Side-chain edits in a nanobody against high molecular weight rubredoxin

A phenylalanine on one helix of the target sits where two loops of a nanobody meet, touched by a side chain from each. The target is high molecular weight rubredoxin from Actinomycetes, and the sequence used here may be one domain of it. The surrounding site includes an aspartate-rich helix, several strands and a glycine-rich loop.

Target sequence: MCGHQDAFDDMVDAIDYPMFVVTVASSGRRAGCLVGFASQTSIDPQRFLIGISKRNHTHDIALDADHLAVHLLPKDRLDLAKLFGGHSGYEVDKFTRCEWSEGPHGLPILDGAAFWFAGEILRRIDTGDHDGFLLEPVDGGTRTGSEDPKAWITFSDVHDLEPGRDA

Starting nanobody sequence: QVQLQESGGGLVQPGGSLRLSCAASGFTSRYDTMSWVRQAPGEGREWVSTIIWIEEAIYYADSVEGRFTIARDNVKNTLYLLMDSLKSDDTAVYYCARGRYGRSRHDFDYWGQGTQVTVSS

Predicted structure:
């Protein structure tokens, strides 16, 4: 049929992007997930937009929340990306399997993050199979020694793109 | 090479249950999308269910929602489809398929051989 109408898919296959871990706490519950649909969307005022799948448990908690924490992970913490991405169901308490502490607004903050910020949820935007959460940064932190701007986890790090080879 | 092998099909009476398995080998990424697709005799392929592992997201076709459950065992690198309350309309060859993250859930680059499910009174 028409391979050229798949240009968008080809572009999606070709791009690489930072991966973040988003955490949330609301009504005595906490959750977190791996997110790749994310970008700064305004400089003044500062805005950051993240997409969370409507089917992800973190989404359910985020609908009832006022804030999210967004974490950028160093490459040597791929274990955290794997922990927060790829667990189905609600039976795994990810927060018993990593080091974290309570941060601003009760948000779980991952000790392994290179950078994190707490964002106030300004809007929720229906984008299809995800909701976009438009955030205003209101707090944040940096792990000591996080100076290499290319030393954080990307989509290619979490996704094995080499068919037929063991990782 | 990615290889997908389905099993667990068989003959079952209406209202019965089956558990399908799809063993994946040769490519072990737990972050690709995995789907079940079925094809009834003389029909086109019909998407059944998809799990998008990285997003911890699960989707079902309307015709099976509430009756079928998709699951994945990362240790065994195996995809499952638990089929309850089976109907004659569920009779089909069931295929396991892999897609790439970010593409359409119906755009698959690897397919299994299929396993036959027959629901017969």
């Amino acid at each position: 049929m028409c391979g050229h109408q798949d240009a968008f898919d080809d572009m999606v296959d070709a791009i690489d992007y930072p991966m973040f871990v988003v955490t949330v706490a609301s009504s005595g519950r906490r959750a977190g997930c791996l997110v790749g649909f994310a970008s700064q969307t305004s400089i003044d005022p500062q805005r950051f937009l993240i997409g969370i799948s409507k089917r992800n448990h973190t989404h359910d908690i985020a609908l009832d929340a006022d804030h999210l924490a967004v974490h950028l992970l160093p490459k040597d913490r791929l274990d955290l990306a794997k922990l927060f991405g790829g667990h189905s169901g609600y039976e795994v308490d990810k927060f018993t399997r990593c080091e974290w502490s309570e941060g601003p607004h009760g948000l779980p903050i991952l000790d392994g993050a290179a950078f994190w910020f707490a964002g106030e949820i300004l809007r929720r935007i229906d984008t299809g199979d995800h909701d976009g959460f438009l955030l205003e940064p209101v707090d944040g932190g940096t792990r000591t020694g996080s100076e290499d701007p290319k030393a954080w986890i990307t989509f290619s790090d979490v996704h094995d793109l080499e068919p037929g080879r063991d990782a | 090479q990615v290889q997908l092998q389905e099993s667990g099909g068989g003959l079952v009476q209406p209202g019965g249950s089956l558990r399908l398995s799809c063993a994946a080998s040769g490519f072990t990424s737990r972050y690709d999308t995995m789907s079940w697709v079925r094809q009834a005799p003389g029909e086109g392929r019909e998407w059944v269910s998809t799990i998008i592992w990285i997003e911890e997201a699960i989707y079902y076709a309307d015709s099976v929602e509430g009756r079928f459950t998709i699951a994945r065992d990362n240790v065994k690198n195996t995809l499952y489809l638990l089929m309850d309350s089976l109907k004659s309309d569920d009779t089909a060859v069931y295929y396991c398929a892999r897609g790439r993250y970010g593409r359409s859930r119906h755009d698959f680059d690897y397919w299994g051989q299929g396993t036959q499910v027959t629901v017969s009174s």

All structures and binding outcomes described here come from computation rather than measurement. Residues are numbered sequentially along each chain, not by an antibody convention.

In the starting model, the binder's CDR1 loop lies against target V158 and H159, CDR2 meets the strands and the loop around target G86, and CDR3 faces target D9, D10 and D13. Binder I54 and Y101 share the phenylalanine, target F155. Each mutant is made from and compared with the incumbent, the best design so far.

1. I58→P, in CDR2, is predicted to be damaging. The backbone of I58 hydrogen-bonds to target R55, whereas the proline mutant cannot be placed reliably on the target. Proline lacks an amide hydrogen and restricts backbone geometry, so it may distort this stretch of the binder. The starting design remains the incumbent.

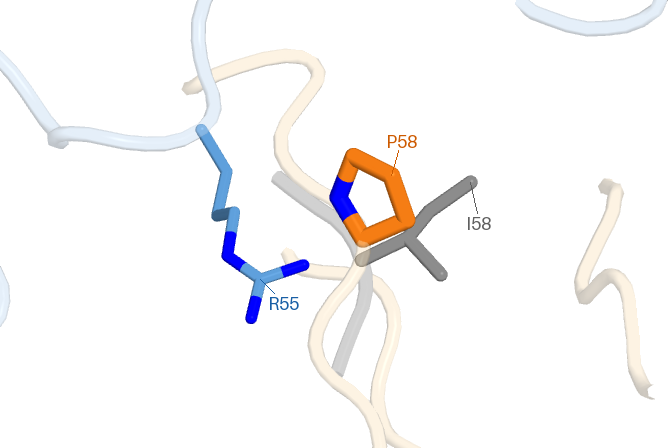
The I58→P edit beside target R55, with the old side chain in gray, the new one in orange and the target in blue. These views use one predicted model apiece and draw its polar contacts as dashes; the text counts only contacts that most of the models share.

2. E55→Q, also in CDR2, underperforms severely in silico and is dropped. E55 rests against target S53 and hydrogen-bonds to target H130, while its backbone bonds to target N56. The mutant yields no trustworthy binding arrangement. Because glutamine keeps nearly the same shape but has no charge, the result suggests that the carboxylate itself matters.

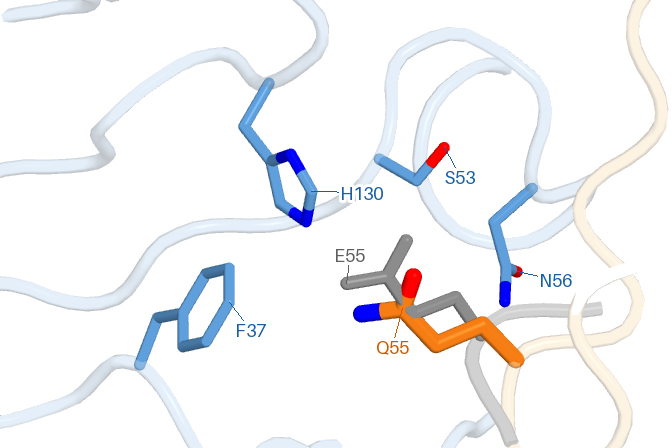
E55→Q laid onto the earlier design's pose, with target F37, S53, N56 and H130.

3. T28→A, in CDR1, outperforms the incumbent in silico and is carried forward. The threonine only grazes target D160, and the alanine has no consistent partner on the target. Elsewhere, binder W53 stops packing against target H87. These contacts do not explain the gain.

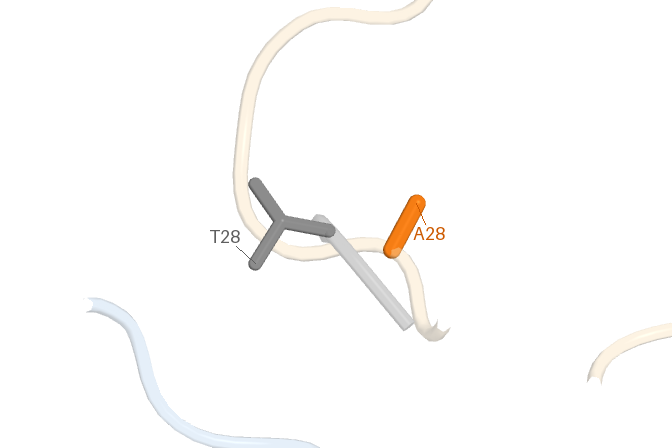
T28→A with the old binder laid onto the new pose and no target residue near enough to draw.

4. D107→R, in CDR3, is predicted to be advantageous. The aspartate merely brushes target M1 in the incumbent. Arginine forms a salt bridge with target D10, lies against D9 and hydrogen-bonds to the backbone of D6. Among other shifts, binder E65 gains a salt bridge with target R55, and the backbone of binder S104 bonds to target D9. A long, positive side chain plausibly suits this acidic helix better than another acid does. This mutant becomes the incumbent.

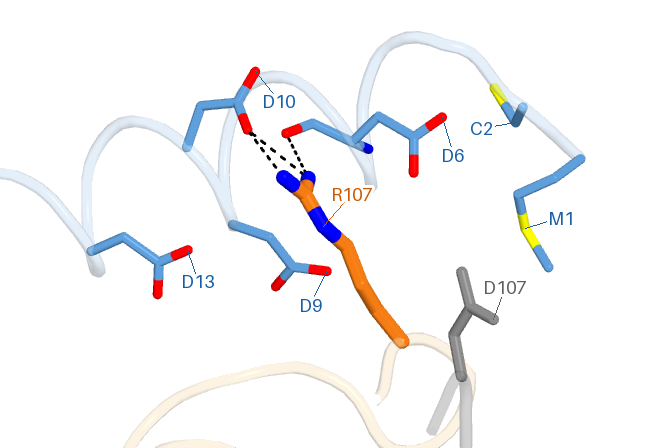
D107→R among target M1, D6, D9, D10 and D13.

5. Y31→M, in CDR1, is predicted to be tolerated, with no clear change. Tyrosine touches target G85 and V158 and hydrogen-bonds to the G85 backbone. Methionine gives up that bond and settles against target F155, V158 and H159. Its neighbours also adjust, with binder S29 gaining a hydrogen bond to target H159 as binder D32 loses its own. The gains and losses appear to cancel, and Y31 stays.

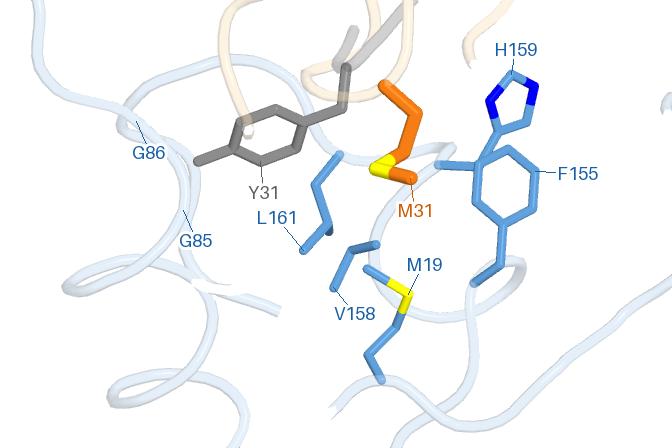
Y31→M near target G85, F155, V158 and H159.

6. R107→E, in CDR3, is predicted to be severely damaging. The arginine's salt bridge with target D10 and its bond to the D6 backbone disappear, and the glutamate puts a negative charge close to target D9. Binder S104 also loses its backbone bond to D9. Repulsion from the acidic helix is a likely cause, and the incumbent keeps R107.

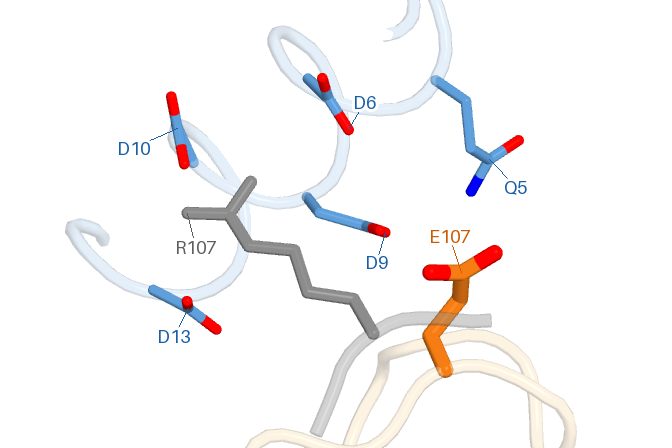
R107→E alongside target Q5, D6, D9, D10 and D13.

7. With E55→S, in CDR2, the mutant underperforms by a wide margin in silico. The incumbent's glutamate packs against target S53 and H130, hydrogen-bonds to H130 and holds target N56 through its backbone. With serine, the binder's position on the target becomes uncertain. A short, neutral hydroxyl probably supplies neither the reach nor the charge of glutamate, and the edit is discarded.

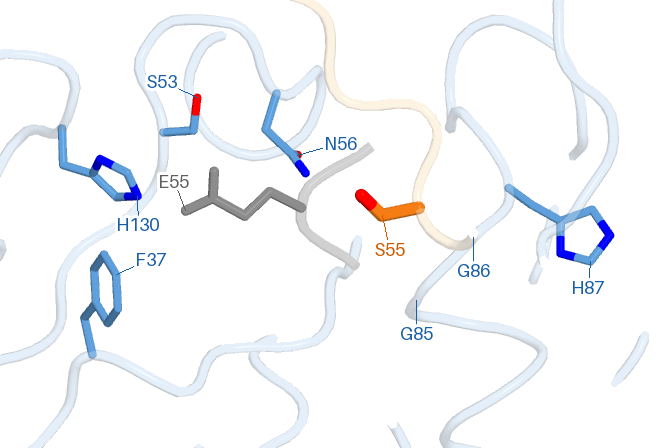
E55→S laid onto the earlier design's pose, near target F37, S53, N56 and H130.

8. E55→N, at the same position, is predicted to be highly damaging. No dependable model of the complex emerges, so the fate of the contacts with target S53, N56 and H130 is unknown. Asparagine, glutamine and serine can all form hydrogen bonds, yet none substitutes for E55, which is retained. Their shared lack of charge is the simplest interpretation.

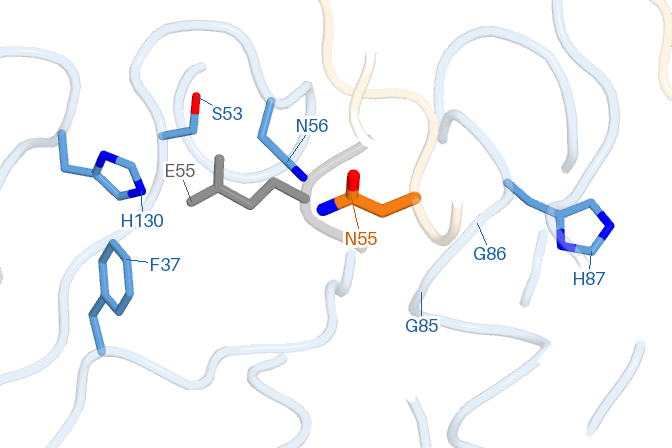
E55→N laid onto the earlier design's pose, with target S53, N56, H87 and H130.

9. H106→N, in CDR3, performs about level with the incumbent in silico. Histidine leans on target M1 and hydrogen-bonds to target D6, whereas asparagine makes only glancing contact with target Q5. Binder S104 picks up packing against Q5. The histidine's contacts seem to be either minor or easily offset, but with no gain the edit is not adopted.

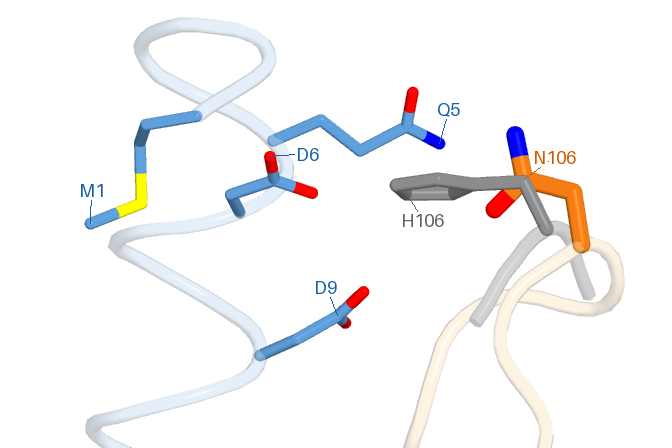
H106→N next to target M1, Q5, D6 and D9.

10. R30→Q, in CDR1, is predicted to be tolerated without benefit. The arginine just skims target L161, and the glutamine makes no lasting contact. Binder S29 and W53 gain packing against target H159 and G86, respectively, to no evident effect. A side chain so loosely engaged can probably lose its charge at little cost. The incumbent is unchanged.

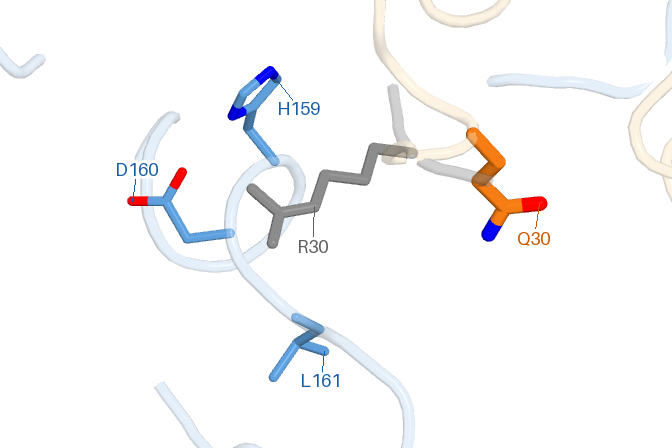
R30→Q near target H159, D160 and L161.

11. Y101→W, in CDR3, underperforms heavily in silico and is set aside. Tyrosine nestles against the aromatic rings of target F37 and F155, but the tryptophan mutant has no convincing placement on the target. Its larger, fused ring may not fit the space, although no particular clash can be established from so uncertain a model.

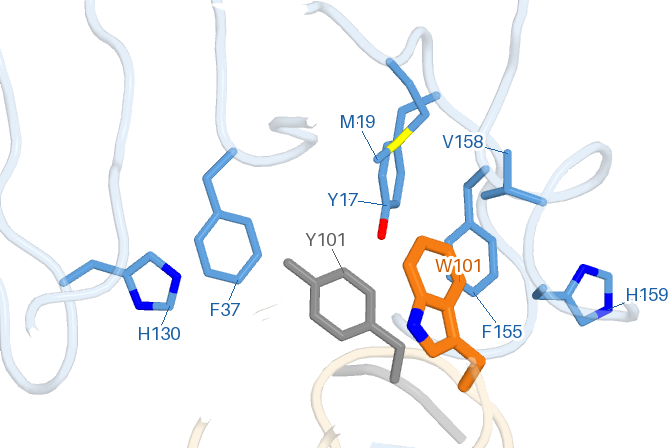
Y101→W among target Y17, M19, F37, H130 and F155.

12. Y101→M is predicted to be damaging, though less so than tryptophan at this position. Methionine keeps contact with target F37 and F155 and adds target Y17. Meanwhile, binder W53 loses its backbone bond to target G86, and binder E55 its packing against target S53. A flexible chain may fill this aromatic patch less well than a flat ring of tyrosine's size. Y101 is kept.

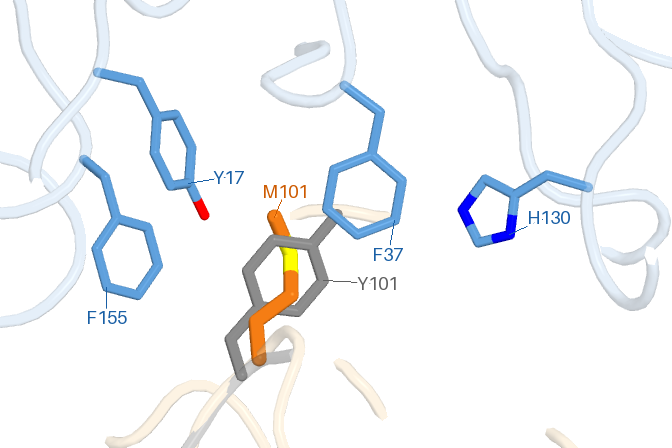
Y101→M with target Y17, F37, H130 and F155.

13. W53→L, in CDR2, outperforms the incumbent in silico and takes its place. The tryptophan residue engages the target through a backbone-to-backbone hydrogen bond with G86. Leucine instead packs along target G86, H87 and S88. Binder S29 gains packing against target H159, while binder E55 and E56 each lose some. The smaller side chain may sit more comfortably against this loop, where glycine permits a close approach.

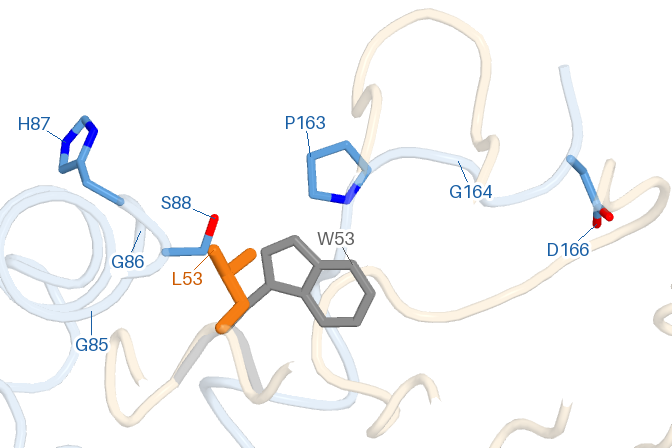
W53→L beside target G85, G86, H87 and S88.

14. S104→R, in CDR3, is predicted to be strongly damaging and is not kept. Serine hydrogen-bonds to target D9 through both side chain and backbone. Arginine retains the backbone bond, forms salt bridges with target D6 and D9, and bonds to target Q5. In CDR1, however, binder S29 and Y31 lose their hold on target H159. The local contacts look favorable and do not explain the result, but the bulkier residue may shift the binder at CDR1's expense.

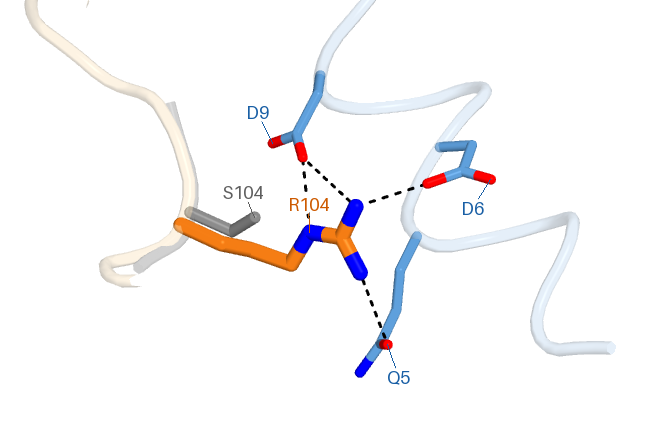
S104→R with target Q5, D6 and D9.

15. R103→N, in CDR3, underperforms in silico. Arginine lies against target D9 and forms a salt bridge with target D13. Asparagine still touches D9 and bonds to its backbone, but offers D13 only a neutral hydrogen bond. Binder R105 also loses its salt bridge with target D129, and binder I54 its contact with target V158. Poorer charge pairing probably accounts for the decline, and R103 remains.

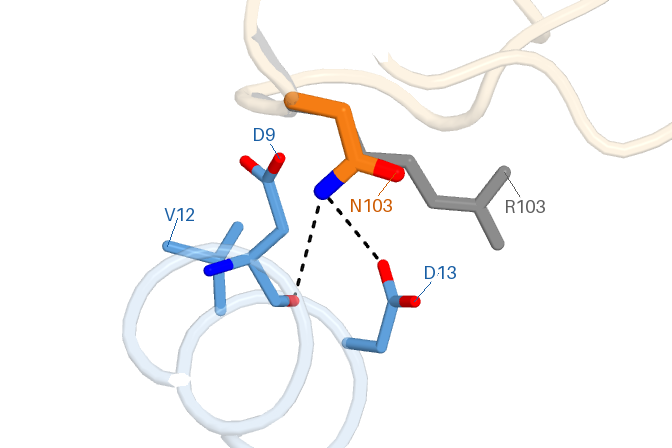
R103→N next to target D9, V12 and D13.

16. I54→W, in CDR2, is predicted to be damaging. Isoleucine fits among the hydrophobic target residues M19, L34, F155 and V158. Tryptophan keeps M19 and L34 but trades the others for target G85. Although binder Y101 gains a hydrogen bond to target H130, binder S29 and Y31 lose theirs to the target backbone. The large ring appears to suit this hollow less well than a compact, branched chain, and the incumbent stands.

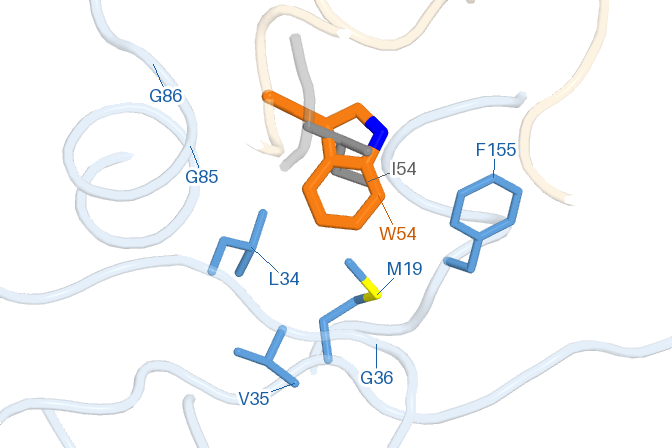
I54→W among target M19, L34, G85 and F155.

17. R107→Y, in CDR3, underperforms sharply in silico and is rejected. In the incumbent, arginine forms salt bridges with target D10 and D13, rests on D9 and bonds to the D6 backbone. Tyrosine only packs against D13, and binder H106 loses contact with target M1. Since aspartate and glutamate also fare worse than arginine, this position seems to need positive charge, and merely avoiding an acid is not enough.

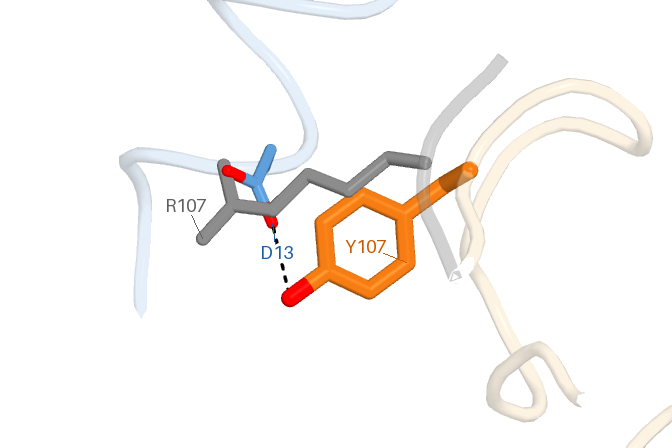
R107→Y beside target D13, with the old binder laid onto the new pose.

The best design of the series is mutant 13, which carries T28→A + W53→L + D107→R. It far outperforms the starting design in silico, and its interface is modelled with confidence, although whether it really binds is unknown.

Final nanobody sequence: QVQLQESGGGLVQPGGSLRLSCAASGFASRYDTMSWVRQAPGEGREWVSTIILIEEAIYYADSVEGRFTIARDNVKNTLYLLMDSLKSDDTAVYYCARGRYGRSRHRFDYWGQGTQVTVSS

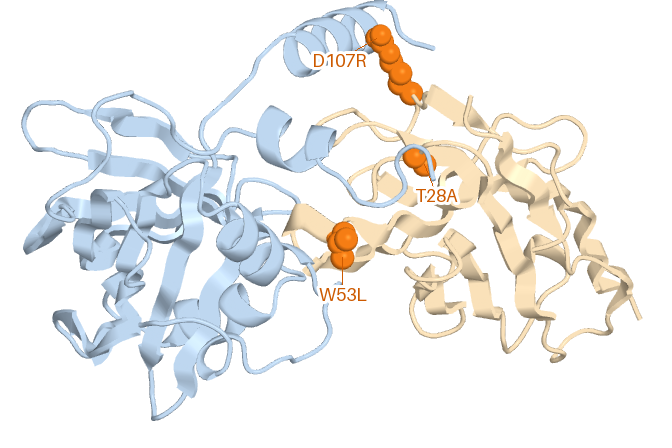
The whole final complex, with the target in pale blue, the binder in pale orange and the side chains that differ from the start as orange spheres.

Against this target, the predictions favor a binder that meets the acidic helix with well-placed positive charge. Arginine is preferred at binder positions 103 and 107, facing target D9, D10 and D13. Position 104 does much better with a small serine than with another arginine, so extra salt bridges are no guarantee of stronger predicted binding.

Toward the strands and target F155, the predictions favor a close match of charge and size. Binder position 55 calls for glutamate beside target H130, position 101 for tyrosine against target F37 and F155, and position 54 for a compact hydrophobic residue such as isoleucine. Leucine is preferred to tryptophan at binder position 53, along target G86 to S88. Alanine is favored at binder position 28 for no evident structural reason, while positions 30, 31 and 106 each accept the one substitute tried.

The edits to avoid in the binder, on these predictions, are neutral replacements for E55, an acid or tyrosine at 107, arginine at 104, asparagine at 103, tryptophan at 54 or 101, methionine at 101 and proline at 58.